# Fitting a minibinder to a single-stranded DNA-binding protein

The starting design is an 88-residue helical minibinder that lies across the strands of its target, a single-stranded DNA-binding protein from Bradyrhizobium. All structures and outcomes here are computed predictions, not assay measurements.

Target sequence: MSIEAAFFGTLGRDAECKTSGAGKNYLRLNVRVGDGKDQQWITVAVFDDDALARADKMTKGARVYTEGRLSVSEWTGTDGAKRLGLSVMASHCRLAHIGRLKRDLDALAGRSF

Starting binder: SKREEEGIRLLDKAGREILESVKGLSLKEKADAYNAFLNFLSRIVSIYFPGREEEIYEELMEIMHSSPEYSEIFDVKLDLEIENIFGQ

In silico complex, binder last:
């Protein structure tokens, strides 16, 4: 049994195109969900062909929507606190519409005023 | 403060050293080394930044996840899983 996750987030750096040992192409993303003390980093590998075709648009600061299988790892610090690493093997990832909406609103503001 | 300045110095030194020390290691060896490094960071934050631990840890996470060099720390376990599935 696996946990499926879906989330919006922001890329912490440009997407990296990678190839597995058997020649499978995928994207590596570092996605921040939330901000400040509520933020969570998720490491993502994307196997979606449409996302691979748009890799040059997946740059630092881009907003993305991701769906996939969540994996959780943990380690214990010297203070005894458990810390979690989150990763997702994504079957779907796309650029989010938030920037498009802002662009549409900016265009409207520029026309009449 | 002098305590926080020493903490920053130790973090910077450890960061440069971990990047150099993992060169040439297998993915499994890197995962072990990166786990030890993260434990060390946690200890430094708790000793040298009392009362600011969450703030400093969040800043370190942002720096490392945003860095092409340091982001491997978080990638390596996923990379192992991908090679298990697709690298055979």
């Amino acid at each position: 049994m696996s946990i499926e996750a879906a989330f919006f987030g922001t890329l912490g750096r440009d997407a990296e195109c990678k190839t597995s040992g058997a020649g499978k192409n995928y994207l590596r993303l570092n996605v921040r969900v939330g901000d400040g003390k509520d933020q969570q980093w998720i490491t993502v590998a994307v196997f979606d062909d449409d996302a691979l075709a748009r890799a040059d648009k997946m740059t630092k600061g881009a907003r993305v929507y991701t769906e996939g299988r969540l994996s959780v790892s943990e380690w214990t610090g010297t203070d005894g606190a458990k810390r979690l690493g989150l990763s997702v093997m994504a079957s779907h990832c796309r650029l989010a519409h938030i920037g498009r909406l802002k662009r549409d609103l900016d265009a409207l503001a520029g026309r009449s005023f | 403060s002098k305590r926080e300045e020493e903490g920053i110095r130790l973090l910077d030194k450890a960061g440069r050293e971990i990047l150099e020390s993992v060169k040439g290691l297998s993915l499994k060896e890197k995962a072990d080394a990166y786990n030890a490094f993260l434990n060390f960071l946690s200890r430094i934050v708790s000793i040298y930044f009392p009362g600011r631990e969450e703030e400093i840890y969040e800043e370190l996470m942002e720096i490392m996840h945003s860095s092409p060099e340091y982001s491997e720390i978080f990638d390596v376990k996923l990379d192992l899983e991908i090679e298990n599935i697709f690298g055979q």

Binder helix 4 supplies much of the interface, mixing hydrophobic Leu78, Ile82 and Phe86 with acidic residues that pair with target arginines. Helix 2 rests on target Trp75, and helix 3 on target Trp41.

Each round mutates the reference, the best binder so far. Mutations carry forward only when a variant becomes the reference.

## The edges of the interface

Problem 1. Binder Ser66, in helix 3, hydrogen-bonds to the backbone of target Gly12. Consider Ser66Asn. Does it raise, lower or preserve predicted binding?

Solution. It lowers predicted binding, and the variant cannot be placed reliably. The longer asparagine may fit poorly this close to the target backbone.

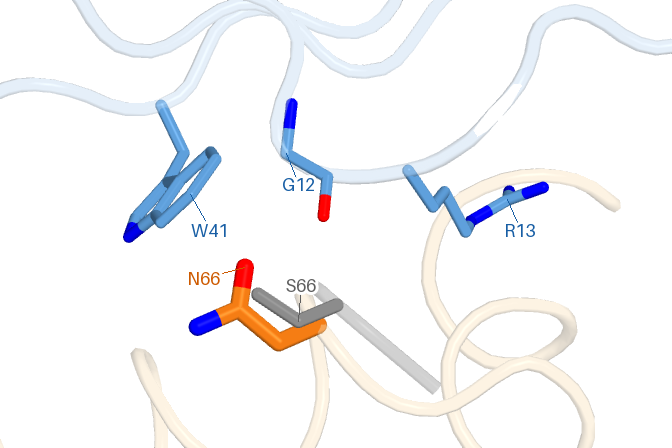
Ser66Asn near target Gly12, Arg13 and Trp41, with the old side chain gray, the new one orange and target residues blue. In every panel, a dashed line is a polar contact in that particular model; the text follows the consensus of the predictions, so the two can differ.

Problem 2. Binder Gly87, in the tail after helix 4, grazes target Gly21 and Ala22. Say we introduce Gly87Phe. Gain, loss or no real change in modelled binding?

Solution. A predicted loss, with no dependable bound structure. The tail may need glycine's flexibility or lack room for a ring.

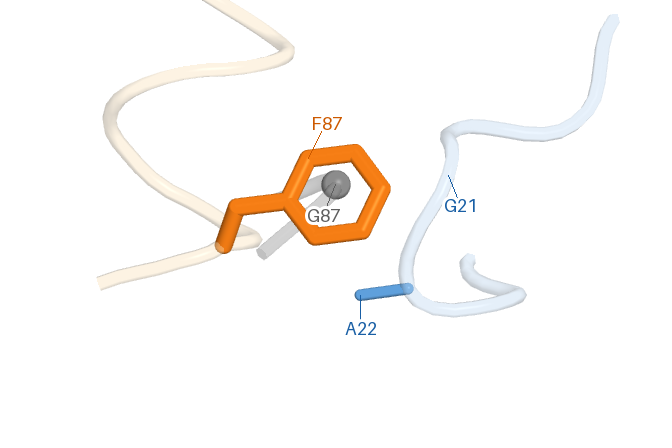
Gly87Phe beside target Gly21 and Ala22.

Problem 3. Binder Glu58 brushes target Gly36 and Lys37, and binder Met61 brushes target Trp41. Binder Glu83 rests on target Ser20 and hydrogen-bonds to the target's Gly21 backbone. Does Glu58Arg+Met61Val+Glu83Leu improve predicted recognition?

Solution. No, predicted recognition worsens, and the placement becomes uncertain. Leucine cannot make glutamate's side-chain hydrogen bond, but any of these mutations could be responsible.

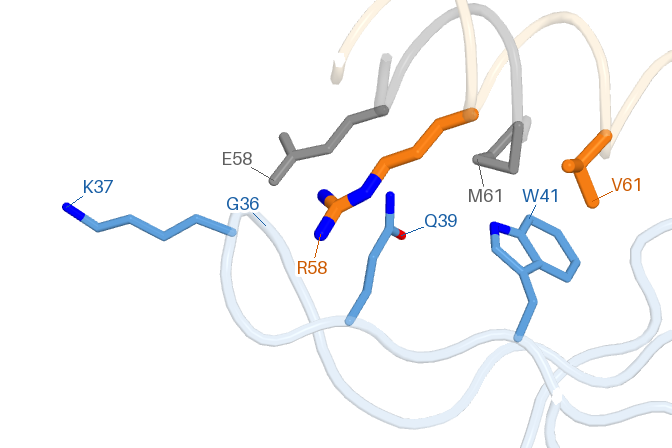
Glu58Arg and Met61Val with target Gly36, Lys37, Gln39 and Trp41.

## Helix 4 against the target's strands

Problem 4. Binder Ile82 nestles against target Tyr26, Phe47 and Met89. Does the Ile82Val variant lose predicted affinity?

Solution. No, it gains a great deal of predicted affinity and becomes the reference. Valine keeps the same partners. Elsewhere, binder His65 gains packing and a hydrogen bond with target Asn30, although some contacts disappear, including binder Glu81's salt bridge to target Arg69. The smaller side chain may let the binder settle more comfortably.

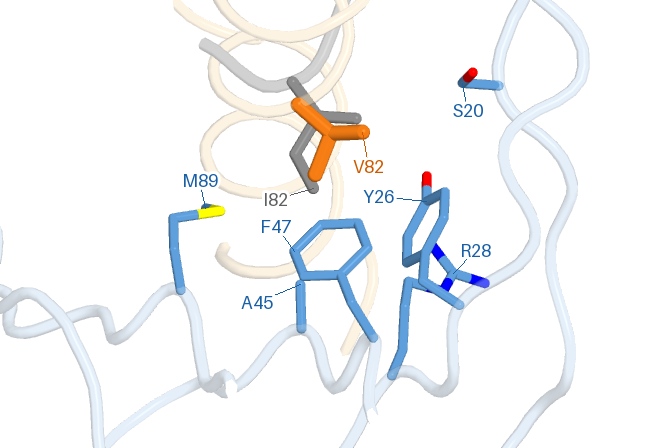
Ile82Val among target Tyr26, Phe47 and Met89.

Problem 5. Binder Glu54 has no steady partner, binder Glu83 holds target Ser20 and Gly21, and binder Phe86 lies against target Lys24 and Phe47. Does Glu54Pro+Glu83Tyr+Phe86Ala disrupt the modelled association?

Solution. Yes, predicted association suffers severely, and no convincing complex emerges. Possible causes are a proline in helix 3, the loss of glutamate's hydrogen bond and the removal of the phenyl ring.

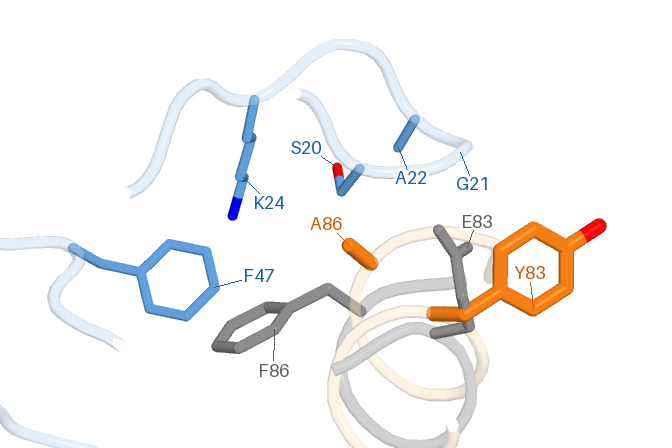
Phe86Ala and Glu83Tyr with target Ser20, Gly21, Lys24 and Phe47.

Problem 6. Binder Val82 touches target Tyr26, Phe47 and Met89. Consider Val82Met. Does predicted binding rise, fall or hold?

Solution. Predicted binding falls sharply, leaving the binder's position unresolved. Since valine also outperforms isoleucine, this site probably favors a compact side chain.

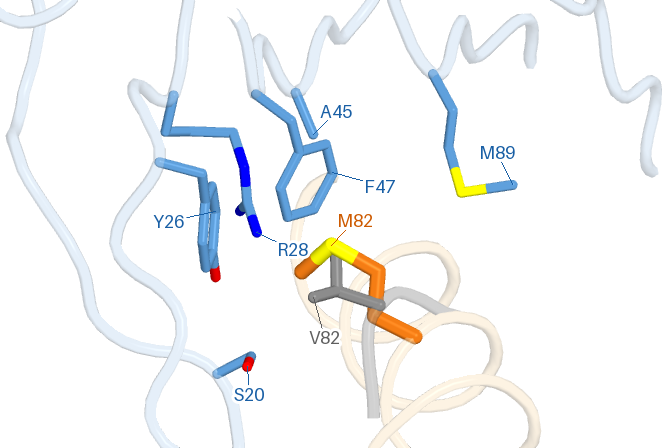
Val82Met among target Tyr26, Phe47 and Met89.

Problem 7. Binder Leu78 sits against target Arg28, Thr43, Val44, Ala45 and Met89. Say we introduce Leu78Phe. Gain, loss or no real change in computed binding?

Solution. A large predicted loss, with no trustworthy placement. A rigid ring may not fit this closely surrounded spot.

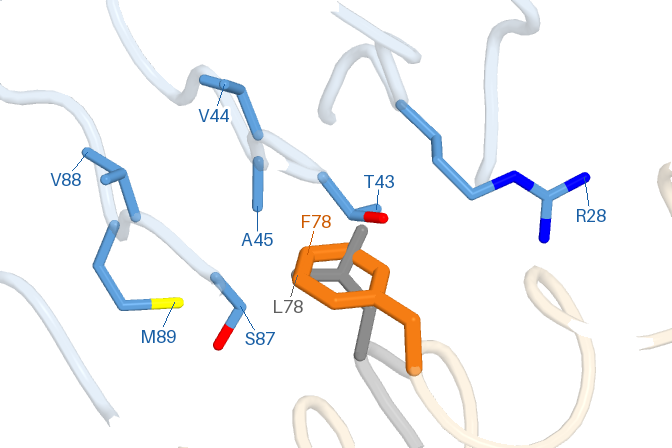
Leu78Phe with target Arg28, Thr43, Val44, Ala45 and Met89.

Problem 8. Binder Pro68 grazes target Arg13, binder Glu83 meets target Ser20 and Gly21, and binder Phe86 meets target Lys24 and Phe47. Does Pro68Glu+Glu83Tyr+Phe86Tyr improve predicted recognition?

Solution. No, predicted recognition is far worse, and the bound arrangement is unclear. A looser loop or disturbed contacts at the end of helix 4 could contribute, but the effects cannot be separated.

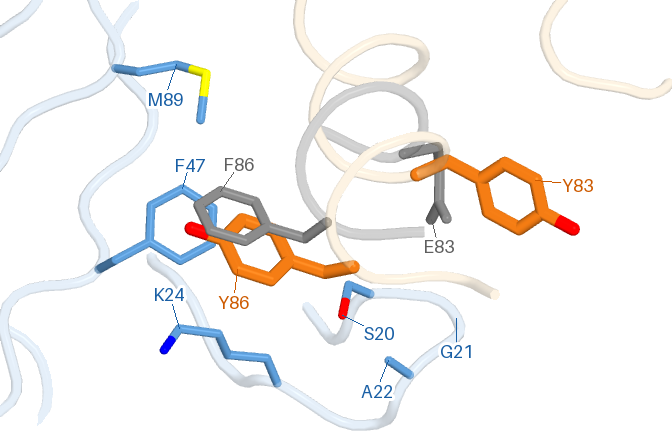
Phe86Tyr and Glu83Tyr with target Ser20, Gly21, Lys24 and Phe47.

## Helix 2 and the wider binding face

Problem 9. Binder Arg43, in helix 2, leans on Thr78 in a target loop. Does the Arg43Tyr variant lose predicted affinity?

Solution. No, it gains predicted affinity and becomes the reference. Tyrosine leans on the same threonine, and its ring may offer a firmer surface than flexible, charged arginine.

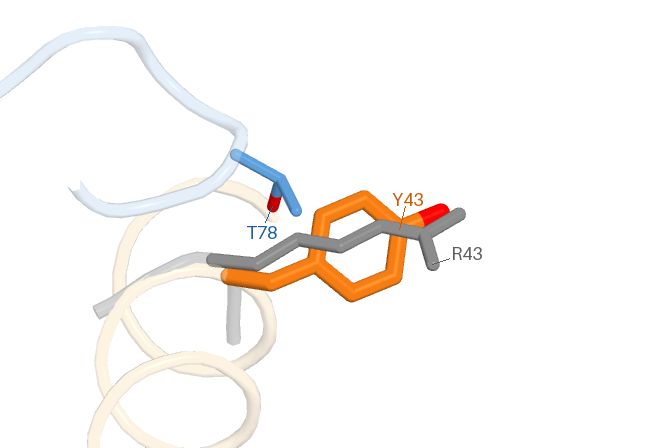
Arg43Tyr beside target Thr78.

Problem 10. Binder Tyr57 contacts target Trp75 and Arg83. Binder Glu81 hydrogen-bonds to target Ser71 and Ser87 and touches target Met89, while binder Val82 meets target Tyr26, Phe47 and Met89. Does Tyr57Phe+Glu81Arg+Val82Met disrupt the modelled association?

Solution. Yes, predicted association is badly disrupted, with no reliable complex. Val82Met, already harmful alone, may suffice to explain this, so the other mutations cannot be judged.

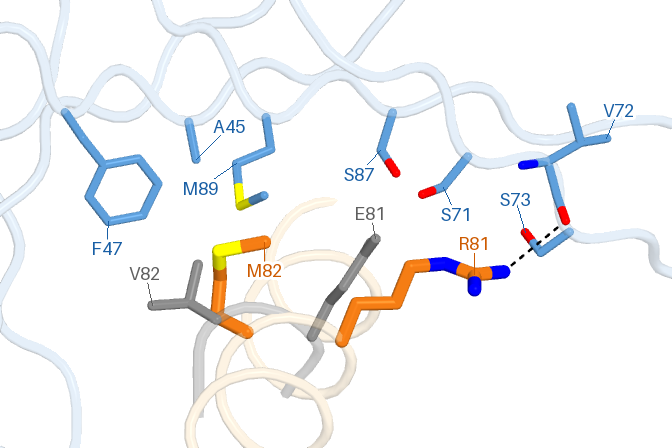
Glu81Arg and Val82Met with target Phe47, Ser71, Ser87 and Met89.

Problem 11. Binder Pro68, in the loop before helix 4, only skims target Arg13. Consider Pro68Leu. Does it raise, lower or preserve predicted binding?

Solution. It greatly lowers predicted binding. Leucine skims the same arginine, so contacts do not explain the drop. Proline's restricted backbone may help position helix 4.

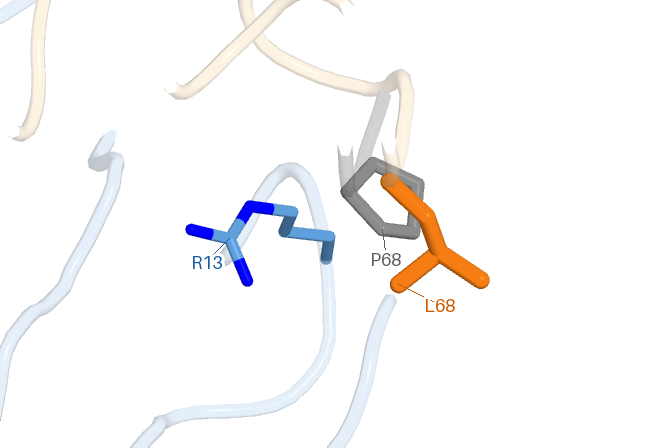
Pro68Leu beside target Arg13.

Problem 12. Binder Phe74, in helix 4, lightly touches target Thr43. Say we introduce Phe74Met. Gain, loss or no real change in modelled binding?

Solution. A predicted loss, though methionine keeps the light contact. Binder Tyr57 gains a hydrogen bond to target Trp75, while binder Ser66 loses its bond to target Gly12. Any effect of the ring is probably indirect.

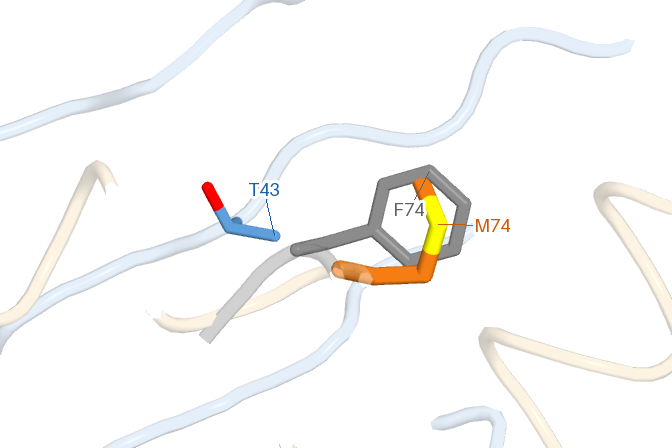
Phe74Met beside target Thr43.

Problem 13. Binder Asn35 has no steady partner. Binder Glu62 forms a salt bridge with target Arg32 and rests on target Trp41, and binder Ile85 touches target Met89. Does Asn35Leu+Glu62Asp+Ile85Tyr improve predicted recognition?

Solution. Yes, predicted recognition improves, and this becomes the reference. Binder Leu35 and Asn39 now lie against target Trp75. Binder Asp62 trades the salt bridge for hydrogen bonds to target Gln39 and Trp41, and binder Tyr85 spans target Arg69 and Met89. These additions seem to outweigh contacts lost elsewhere, but no single mutation can take the credit.

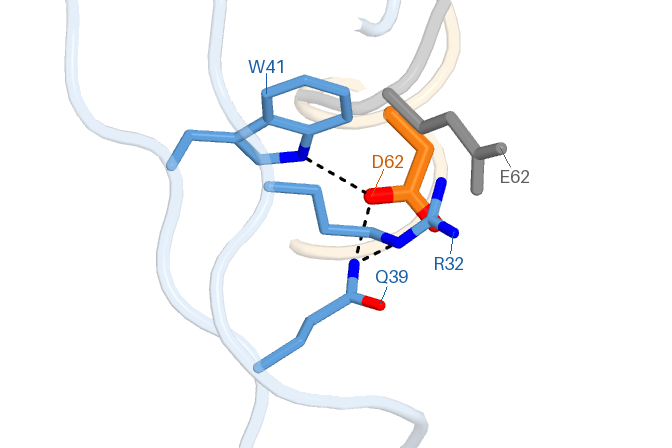
Glu62Asp with target Arg32, Gln39 and Trp41.

## Along helices 3 and 4

Problem 14. Binder Leu78 presses against target Arg28, Thr43, Val44 and Ala45. Does the Leu78Met variant lose predicted affinity?

Solution. Yes, much predicted affinity is lost. Methionine keeps those partners and adds target Ser87, so contacts alone do not explain it. Given the phenylalanine result, leucine's branched shape probably matters.

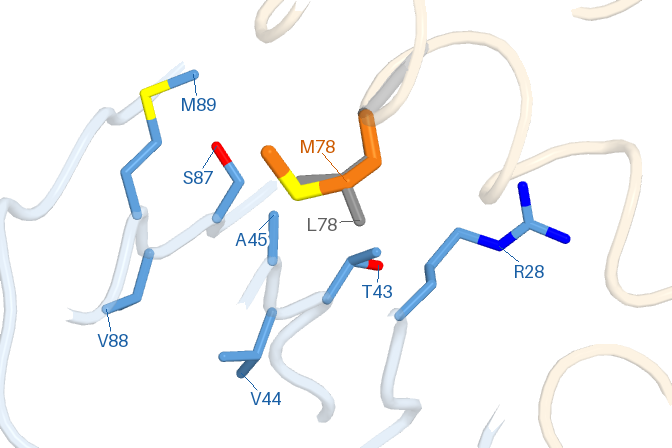
Leu78Met with target Arg28, Thr43, Val44, Ala45 and Ser87.

Problem 15. Binder Glu72 has no steady partner, binder Lys77 grazes target Ser73, and binder Glu81 hydrogen-bonds to target Ser87. Does Glu72Asp+Lys77Phe+Glu81Gln disrupt the modelled association?

Solution. Yes, predicted association weakens. Binder Gln81 hydrogen-bonds to target Ser71 and Ser87, binder Asp72 and Phe77 make no lasting contact, and binder Asn39 leaves target Trp75. These mixed changes point to no clear cause.

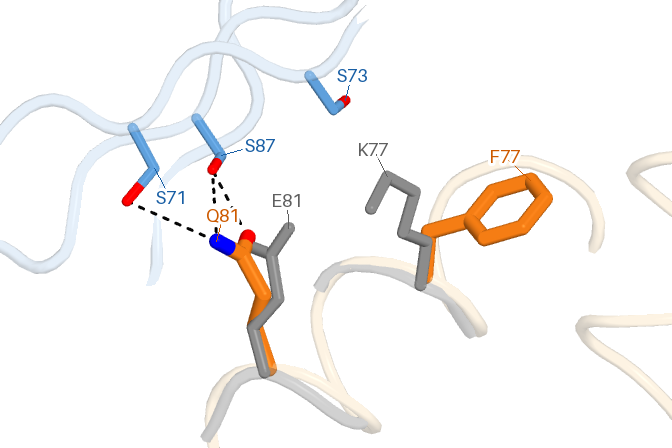
Glu81Gln and Lys77Phe with target Ser71, Ser73 and Ser87.

Problem 16. Binder Tyr57 rests on target Arg83, and binder Val82 on target Tyr26 and Phe47. Binder His65 hydrogen-bonds to target Asn30 and touches target Trp41. Consider Tyr57Phe+His65Gln+Val82Met. Does predicted binding rise, fall or hold?

Solution. Predicted binding falls steeply, and no placement is convincing. Val82Met is again a likely cause, though losing the histidine ring may contribute.

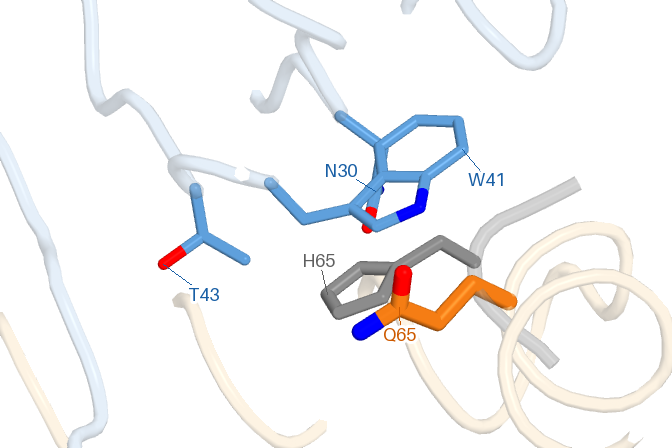
His65Gln, with the variant laid onto the earlier design's pose, near target Asn30, Trp41 and Thr43.

## The whole interface

The best design comes from round 13 and carries Asn35Leu+Arg43Tyr+Glu62Asp+Ile82Val+Ile85Tyr. Its predicted binding is far better than the starting design's, and its interface is confidently modelled.

Final binder: SKREEEGIRLLDKAGREILESVKGLSLKEKADAYLAFLNFLSYIVSIYFPGREEEIYEELMDIMHSSPEYSEIFDVKLDLEVENYFGQ

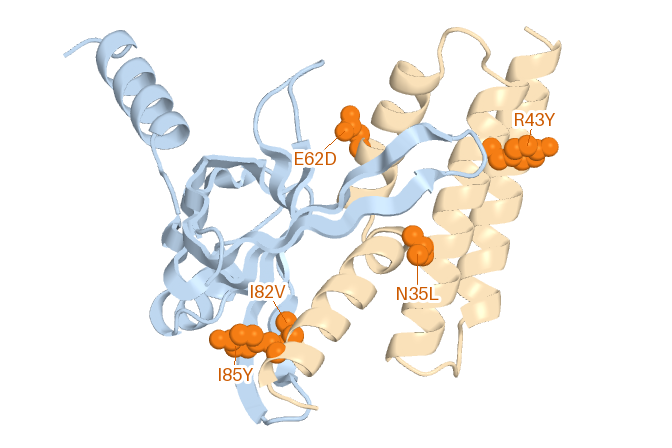
The final complex, with the target pale blue, the binder pale orange and side chains that differ from the start as orange spheres.

The predictions favor closely fitted hydrophobic side chains on binder helix 4: branched Leu78 against target Thr43 to Ala45, and compact Val82 against target Tyr26 and Phe47. Binder Tyr85 and Phe86 extend this patch, while acidic Asp75 and Asp79 pair with target Arg13 and Arg28, though none of these is tested alone.

On helix 2, the predictions favor aromatic Tyr43 against target Thr78. They also favor the combination that puts hydrophobic Leu35 on target Trp75 and short, polar Asp62 by target Gln39 and Trp41.

They argue against enlarging binder Val82, swapping Leu78 for methionine or phenylalanine, and lengthening Ser66 to asparagine. Binder Pro68, Phe74 and Gly87 are also worth keeping: even a residue that scarcely meets the target can matter to predicted binding.